Reading the interface of a nanobody designed against a DUF930 protein

The target is a DUF930 domain-containing protein from Alphaproteobacteria: MNSRIWLVAVLLAAPAMAQARSIADQLRKLDPEERAHQVCVIKGIDTIRRDGKLPKADRIKTSITGRAEFTGGEVSTKGGAVRAKSHWYKLKFTCAVSEDQMKALSFKYEVGAEIPEDTWEDLGLWR

The starting binder is a 119-residue nanobody: ELQLVESGGGLVQAGGSLTVSCAASGDISRASSAGWSRQAPGKERELVAEINIIGEASYADTVKGRFTISRDNAKNTLYLQMNSLKPEDTAMYYCAAGPGRYYSSRFHWGQGTQVTVSG

A model of the two together, with the target as the first chain:
Amino acid sequence: MNSRIWLVAVLLAAPAMAQARSIADQLRKLDPEERAHQVCVIKGIDTIRRDGKLPKADRIKTSITGRAEFTGGEVSTKGGAVRAKSHWYKLKFTCAVSEDQMKALSFKYEVGAEIPEDTWEDLGLWR
Amino acid sequence: ELQLVESGGGLVQAGGSLTVSCAASGDISRASSAGWSRQAPGKERELVAEINIIGEASYADTVKGRFTISRDNAKNTLYLQMNSLKPEDTAMYYCAAGPGRYYSSRFHWGQGTQVTVSG
Repeated sequence: MNSRIWLVAVLLAAPAMAQARSIADQLRKLDPEERAHQVCVIKGIDTIRRDGKLPKADRIKTSITGRAEFTGGEVSTKGGAVRAKSHWYKLKFTCAVSEDQMKALSFKYEVGAEIPEDTWEDLGLWR
Repeated sequence: ELQLVESGGGLVQAGGSLTVSCAASGDISRASSAGWSRQAPGKERELVAEINIIGEASYADTVKGRFTISRDNAKNTLYLQMNSLKPEDTAMYYCAAGPGRYYSSRFHWGQGTQVTVSG
């Protein structure tokens, strides 16, 4: 098997437009609240990276100390977390979503203190 | 309660390949996150590969290009294909899944499967 060709195919090496369509298809399978959470996670990671405070941000959990709310077309949480460079930080955010929850329209946030490593497992956070 | 059972570990020569599997007792496709961590003797457990609820995979830098995570939703099974194995990949490999939507709770972990790379 040609590893370079197969690796590209296995990693969804199809054009960026085809990969974006596949993500959209997966989002459509989620119920509205899950979909809202996921578009907010995607938008949040991108926004936090671009702002430069955590340029290596790679994961968000919306609900480590209570459920994030989805009300009035908005996902909000005071008990989220963001991961950057293998460390987790407290995260508060408010994220407006489109009517069909396929897009995040805005993402406003505050990054808090680093979350102690000895609490990560109990909070459902990857090391 | 979600139960996870790993299998497929074993002894393999450096440069070789191995697939480990994780059978779940429930619908793993709805977990907020599922993945593989590993722990070598005397080291901290580290995330190796993750697949999220929308099917996006991510990897530790040390395994990118060599390891592939995948999920078979019909079988409720998570896989880790490991190629070009190195002695430093020797570890106990644990499957884990994050719980349902809306809230964070503990990961559910399997008991692990040993992978030993000789070379």

Residues are numbered sequentially along each chain, not by an antibody scheme. Every structure and verdict here comes from computation, not from measurement.

In the starting model, binder residues S33, L47, E50, A96 and F107 gather around W126, in a loop at the target's C-terminus. The binder's CDR2 lies against target helix residues Q26, L27 and Q38, while its CDR3 reaches target E34, S63, R67 and D122. Each step alters the best design so far, called the reference.

1. Should E56K with S104M be considered a downgrade from the starting reference? Yes, a predicted downgrade. Binder E56 only grazes target I23, and binder S104 sits lightly against target S63, L123 and G124. The variant cannot be placed reliably on the target, and the blame cannot be divided between its substitutions.

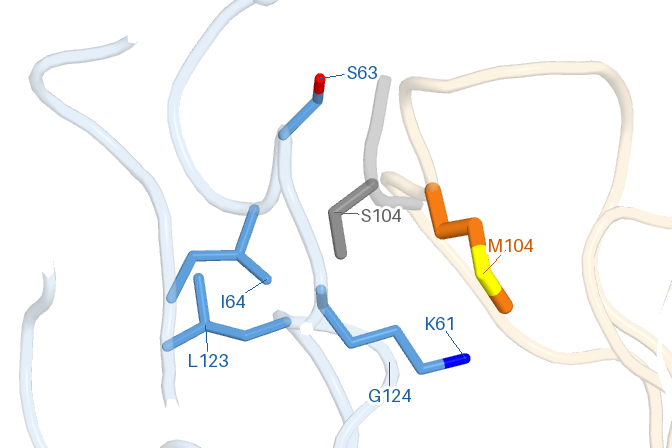
S104M is shown with the old side chain in gray, the new one in orange, and target S63, L123 and G124 in blue. Dashes in these pictures mark polar contacts in a single prediction; the text follows the consensus of the predictions, so the two can differ.

2. What verdict describes the predicted binding consequence of R101S? None. In CDR3, arginine forms a salt bridge with target D31 and leans on E34. Serine instead hydrogen-bonds to target E34 and Q38, touches H37 and makes a backbone hydrogen bond with T62. The exchange seems about even, and the reference stays.

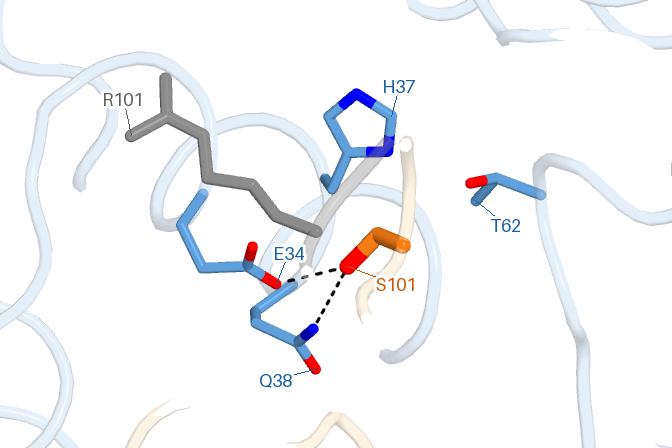
R101S appears with target E34, H37, Q38 and T62.

3. Is F107R beneficial, detrimental or neutral? Strongly detrimental, by prediction. This CDR3 phenylalanine rests on target G124, L125 and W126, and with arginine no dependable complex emerges. A flexible, charged chain is probably a poor substitute for a flat ring on this largely nonpolar patch.

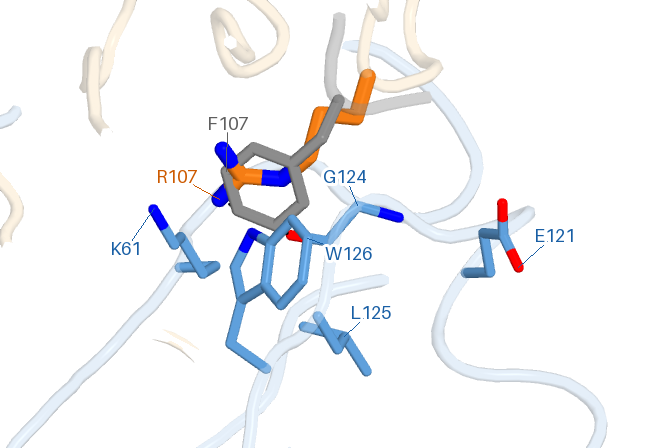
F107R is drawn beside target G124, L125 and W126.

4. How would R101Y change the interaction with the target? It is expected to weaken it. The arginine that pairs with target D31 is gone, and the variant's placement is uncertain. Since serine is tolerated here, the bulky ring is a likelier cause than the lost charge.

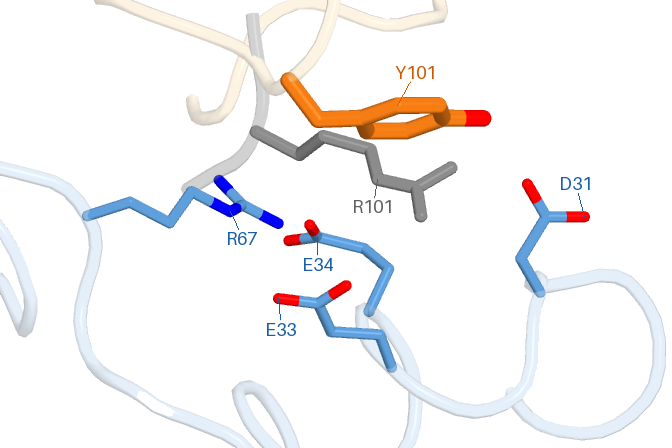
R101Y is shown near target D31, E33, E34 and R67.

5. How would binding shift if the binder took on S104I? It is predicted to weaken sharply. The small CDR3 serine brushes target S63, L123 and G124, whereas the isoleucine variant finds no convincing fit. A branched, nonpolar side chain may crowd these target loops.

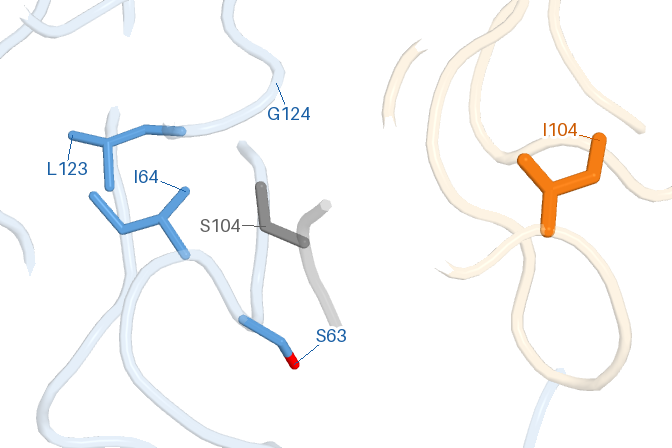
S104I appears among target S63, I64, L123 and G124.

6. Does Y103V count as a downgrade from the reference? Yes, a computed downgrade. This CDR3 tyrosine lies against target R67, and the valine variant has no trustworthy pose. Aromatic rings stack well on arginine, and valine is probably too short to offer similar contact.

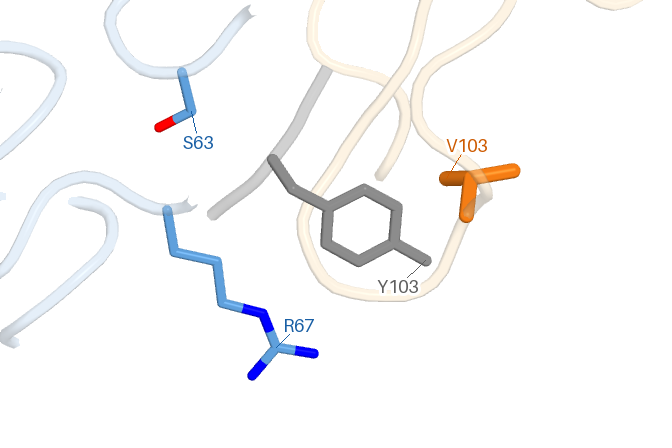
Y103V is drawn with target S63 and R67.

7. What is the modelled effect of E56L on binding? Improvement. Where the CDR2 glutamate hardly reaches target I23, leucine packs against both I23 and I42, and binder S104 also settles onto target L123. These helical isoleucines presumably prefer a hydrocarbon neighbor to a charge. E56L joins the reference.

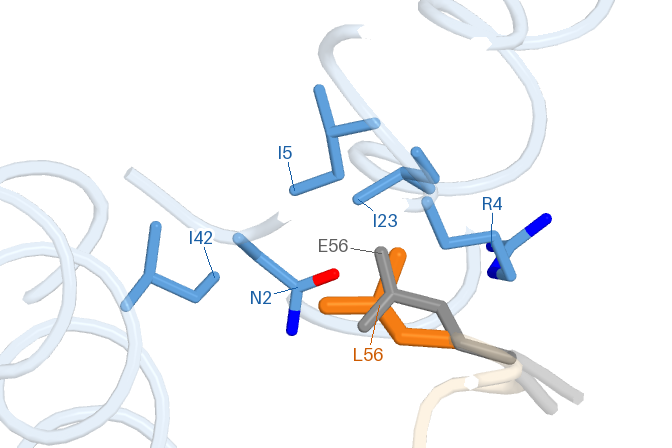
E56L is shown with target residues including I23 and I42.

8. Which describes A96D best: beneficial, detrimental or neutral? Detrimental, by a wide predicted margin. The alanine, at the base of CDR3, touches target W126, and the aspartate variant cannot be positioned with confidence. Burying a charge against that ring is likely costly.

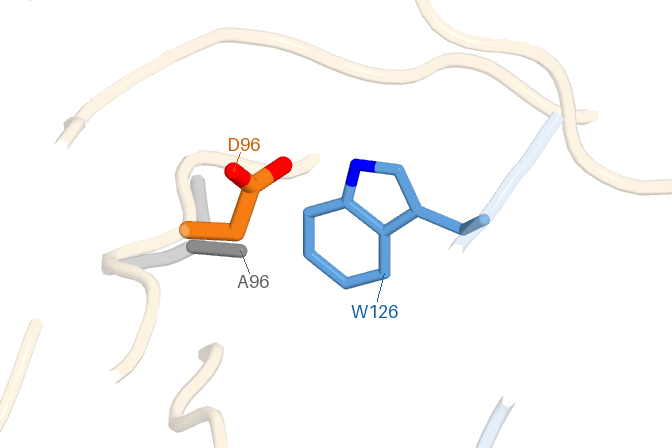
A96D appears beside target W126.

9. How would A96F together with S104V change the interaction? It would weaken it greatly, according to the prediction. In the reference, binder A96 meets target W126, while binder S104 hydrogen-bonds with the backbone of target S63 and L123. No reliable pose remains. Crowding is plausible at either position, but this step does not separate them.

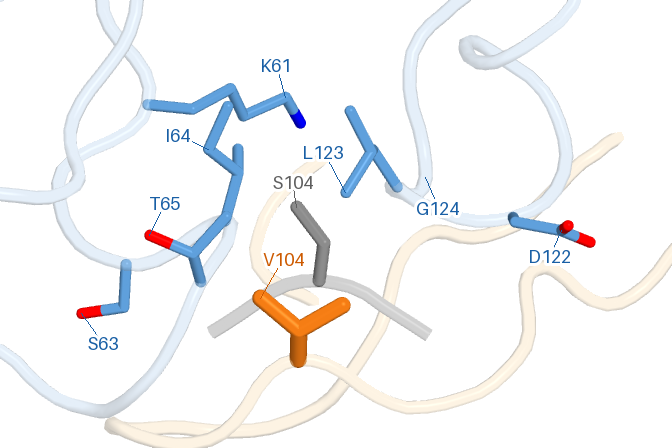
S104V is drawn with target S63, I64, L123 and G124.

10. How would binding shift with I54L? It is predicted to strengthen. The CDR2 isoleucine contacts target Q26, L27, Q38 and I42, while leucine keeps only Q26 and L27, so the contacts do not explain the gain. Leucine's different branching may suit the helical surface. I54L is carried forward alongside E56L.

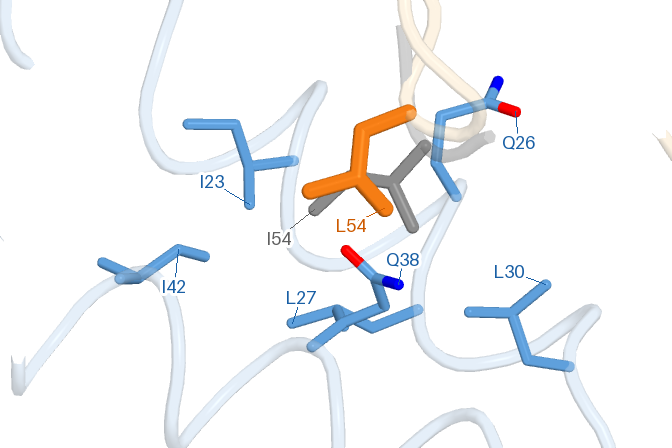
I54L is shown against target Q26, L27, Q38 and I42.

11. Is R101S a downgrade from this updated reference? No, the prediction is essentially a lateral move. Arginine now forms its salt bridge with target E34, and serine replaces that with hydrogen bonds to E34 and Q38. Binder S104 also gains a hydrogen bond to the backbone of target I64. The polar contacts appear to balance, and the reference keeps arginine.

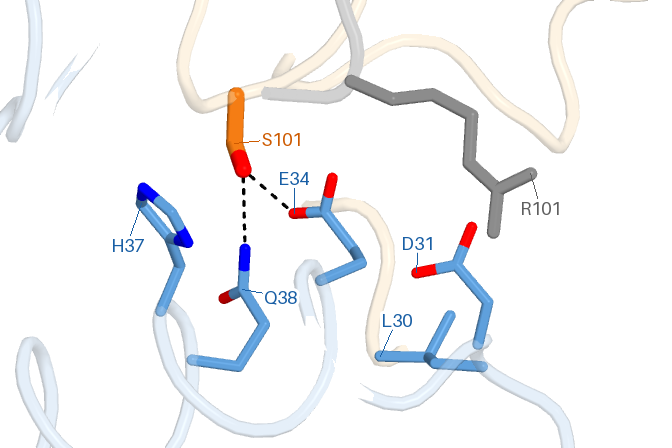
R101S appears near target D31, E34, H37 and Q38.

12. What verdict sums up the expected effect of S105Q on binding? None. This CDR3 serine skims target L123 and G124. Glutamine also reaches toward target I64 and D122 but engages nothing firmly, which may be why little changes. It is not kept.

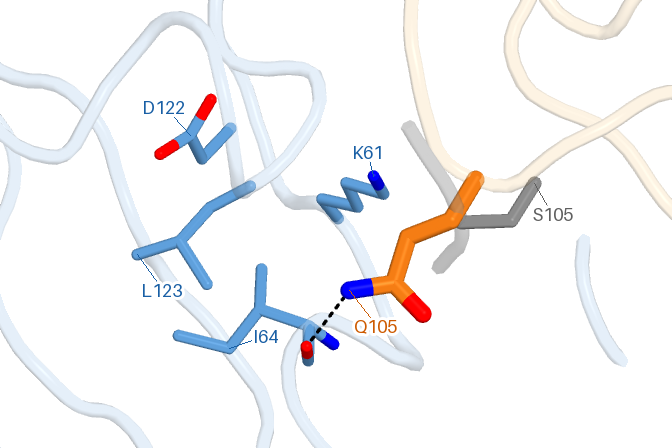
S105Q is drawn with target K61, I64, D122 and L123.

13. Would you call S33L beneficial, detrimental or neutral? Severely detrimental, as modelled. The CDR1 serine both touches and hydrogen-bonds to target W126, and the leucine variant yields no credible complex. Leucine lacks the hydroxyl and adds bulk, either of which could disturb the tryptophan's fit.

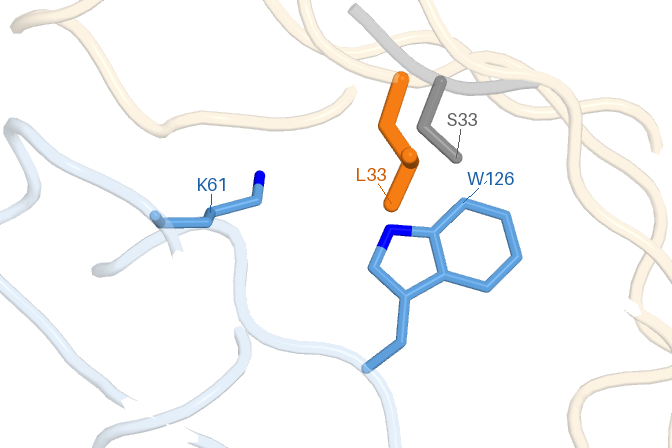
S33L is shown beside target K61 and W126.

14. How would S104N with R106W change the interaction? It is computed to weaken it substantially. Binder S104 hydrogen-bonds with the backbone of target S63 and L123, and binder R106 forms a salt bridge with target D122. The variant's pose is unresolved, and either CDR3 substitution could be responsible.

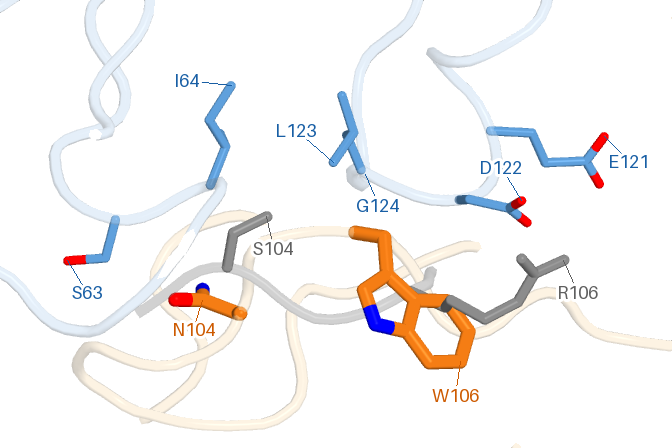
S104N and R106W appear with target S63, I64, D122 and L123.

15. How would binding shift if the binder took on L54W? It is expected to weaken a great deal. Leucine fits against target Q26 and L27, but with tryptophan there is no secure placement. Being hydrophobic seems insufficient here, and the large ring probably lacks room.

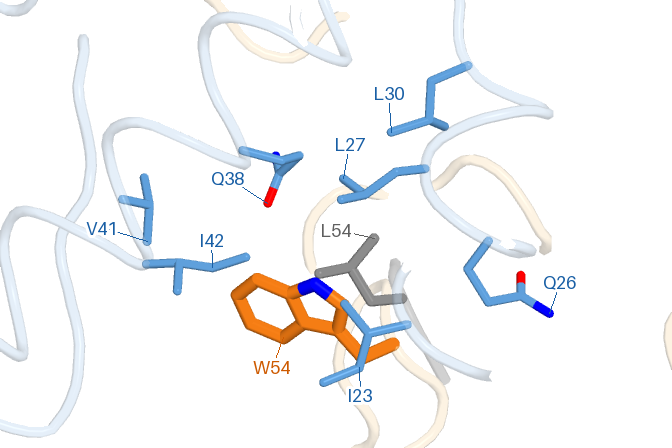
L54W is drawn among target Q26, L27, L30 and Q38.

16. Should G98I with R101S be considered a downgrade? No, a predicted upgrade. In CDR3, G98 has no steady target contact, whereas isoleucine packs against target G124. Binder S101 gives up arginine's salt bridge and only grazes target E34. Elsewhere, binder Y102 gains hydrogen bonds to target E33 and R67, binder S104 gains a backbone hydrogen bond with target K61, and binder R106 loses target D122. Because R101S alone is neutral in step 11, G98I probably drives the gain, though it may depend on the serine. Both enter the reference.

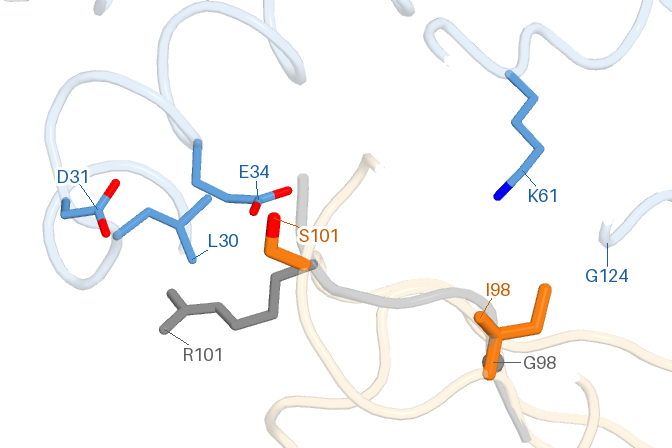
G98I and R101S are shown with target D31, E34, K61 and G124.

17. What is the predicted binding consequence of L54D? Decline, and a steep one. Leucine lies along target Q26, L27 and Q38, while the aspartate variant has no dependable pose. A short, charged side chain would likely shed water here without replacing the nonpolar packing.

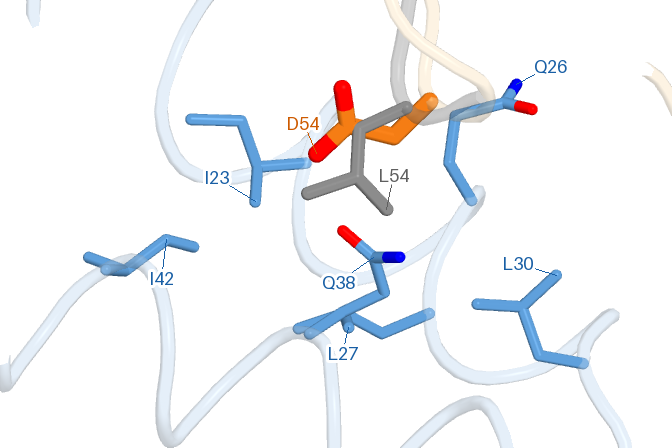
L54D appears with target Q26, L27, L30 and Q38.

The best design overall carries I54L, E56L, G98I and R101S: ELQLVESGGGLVQAGGSLTVSCAASGDISRASSAGWSRQAPGKERELVAEINILGLASYADTVKGRFTISRDNAKNTLYLQMNSLKPEDTAMYYCAAIPGSYYSSRFHWGQGTQVTVSG

It ranks far above the start in predicted binding, although its modelled interface is only moderately confident.

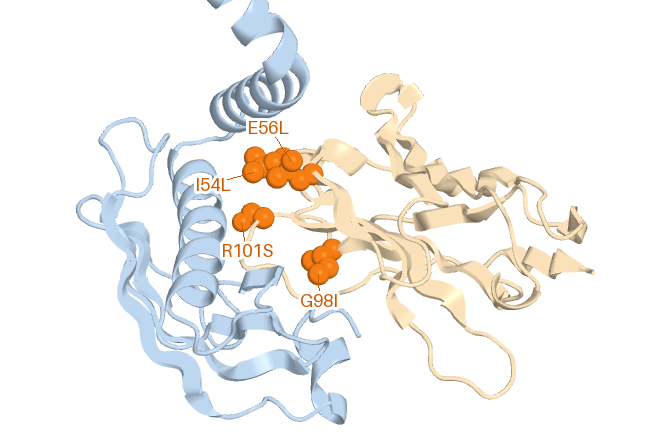
The whole final complex is shown with the target in pale blue, the binder in pale orange, and side chains that differ from the start as orange spheres.

The predictions favor a binder that surrounds target W126 with a small hydrogen-bonding residue at 33, a small nonpolar one at 96 and an aromatic ring at 107. Against the target's helices, they favor leucine at binder positions 54 and 56. In CDR3 they prefer tyrosine at 103 against target R67, serine at 104 beside the target's backbone, and isoleucine at 98 accompanied by serine at 101. Binder E50, paired with target R59, and binder Y102 also support the modelled interface, though neither is varied.

The predictions argue against charge at binder positions 54, 96 and 107, large rings at 54 and 101, and bulkier nonpolar side chains at 33 and 104. Added hydrophobic contact appears useful where there is room, as at 56 and 98, but a lightly touching residue such as binder S104 does not guarantee space to grow.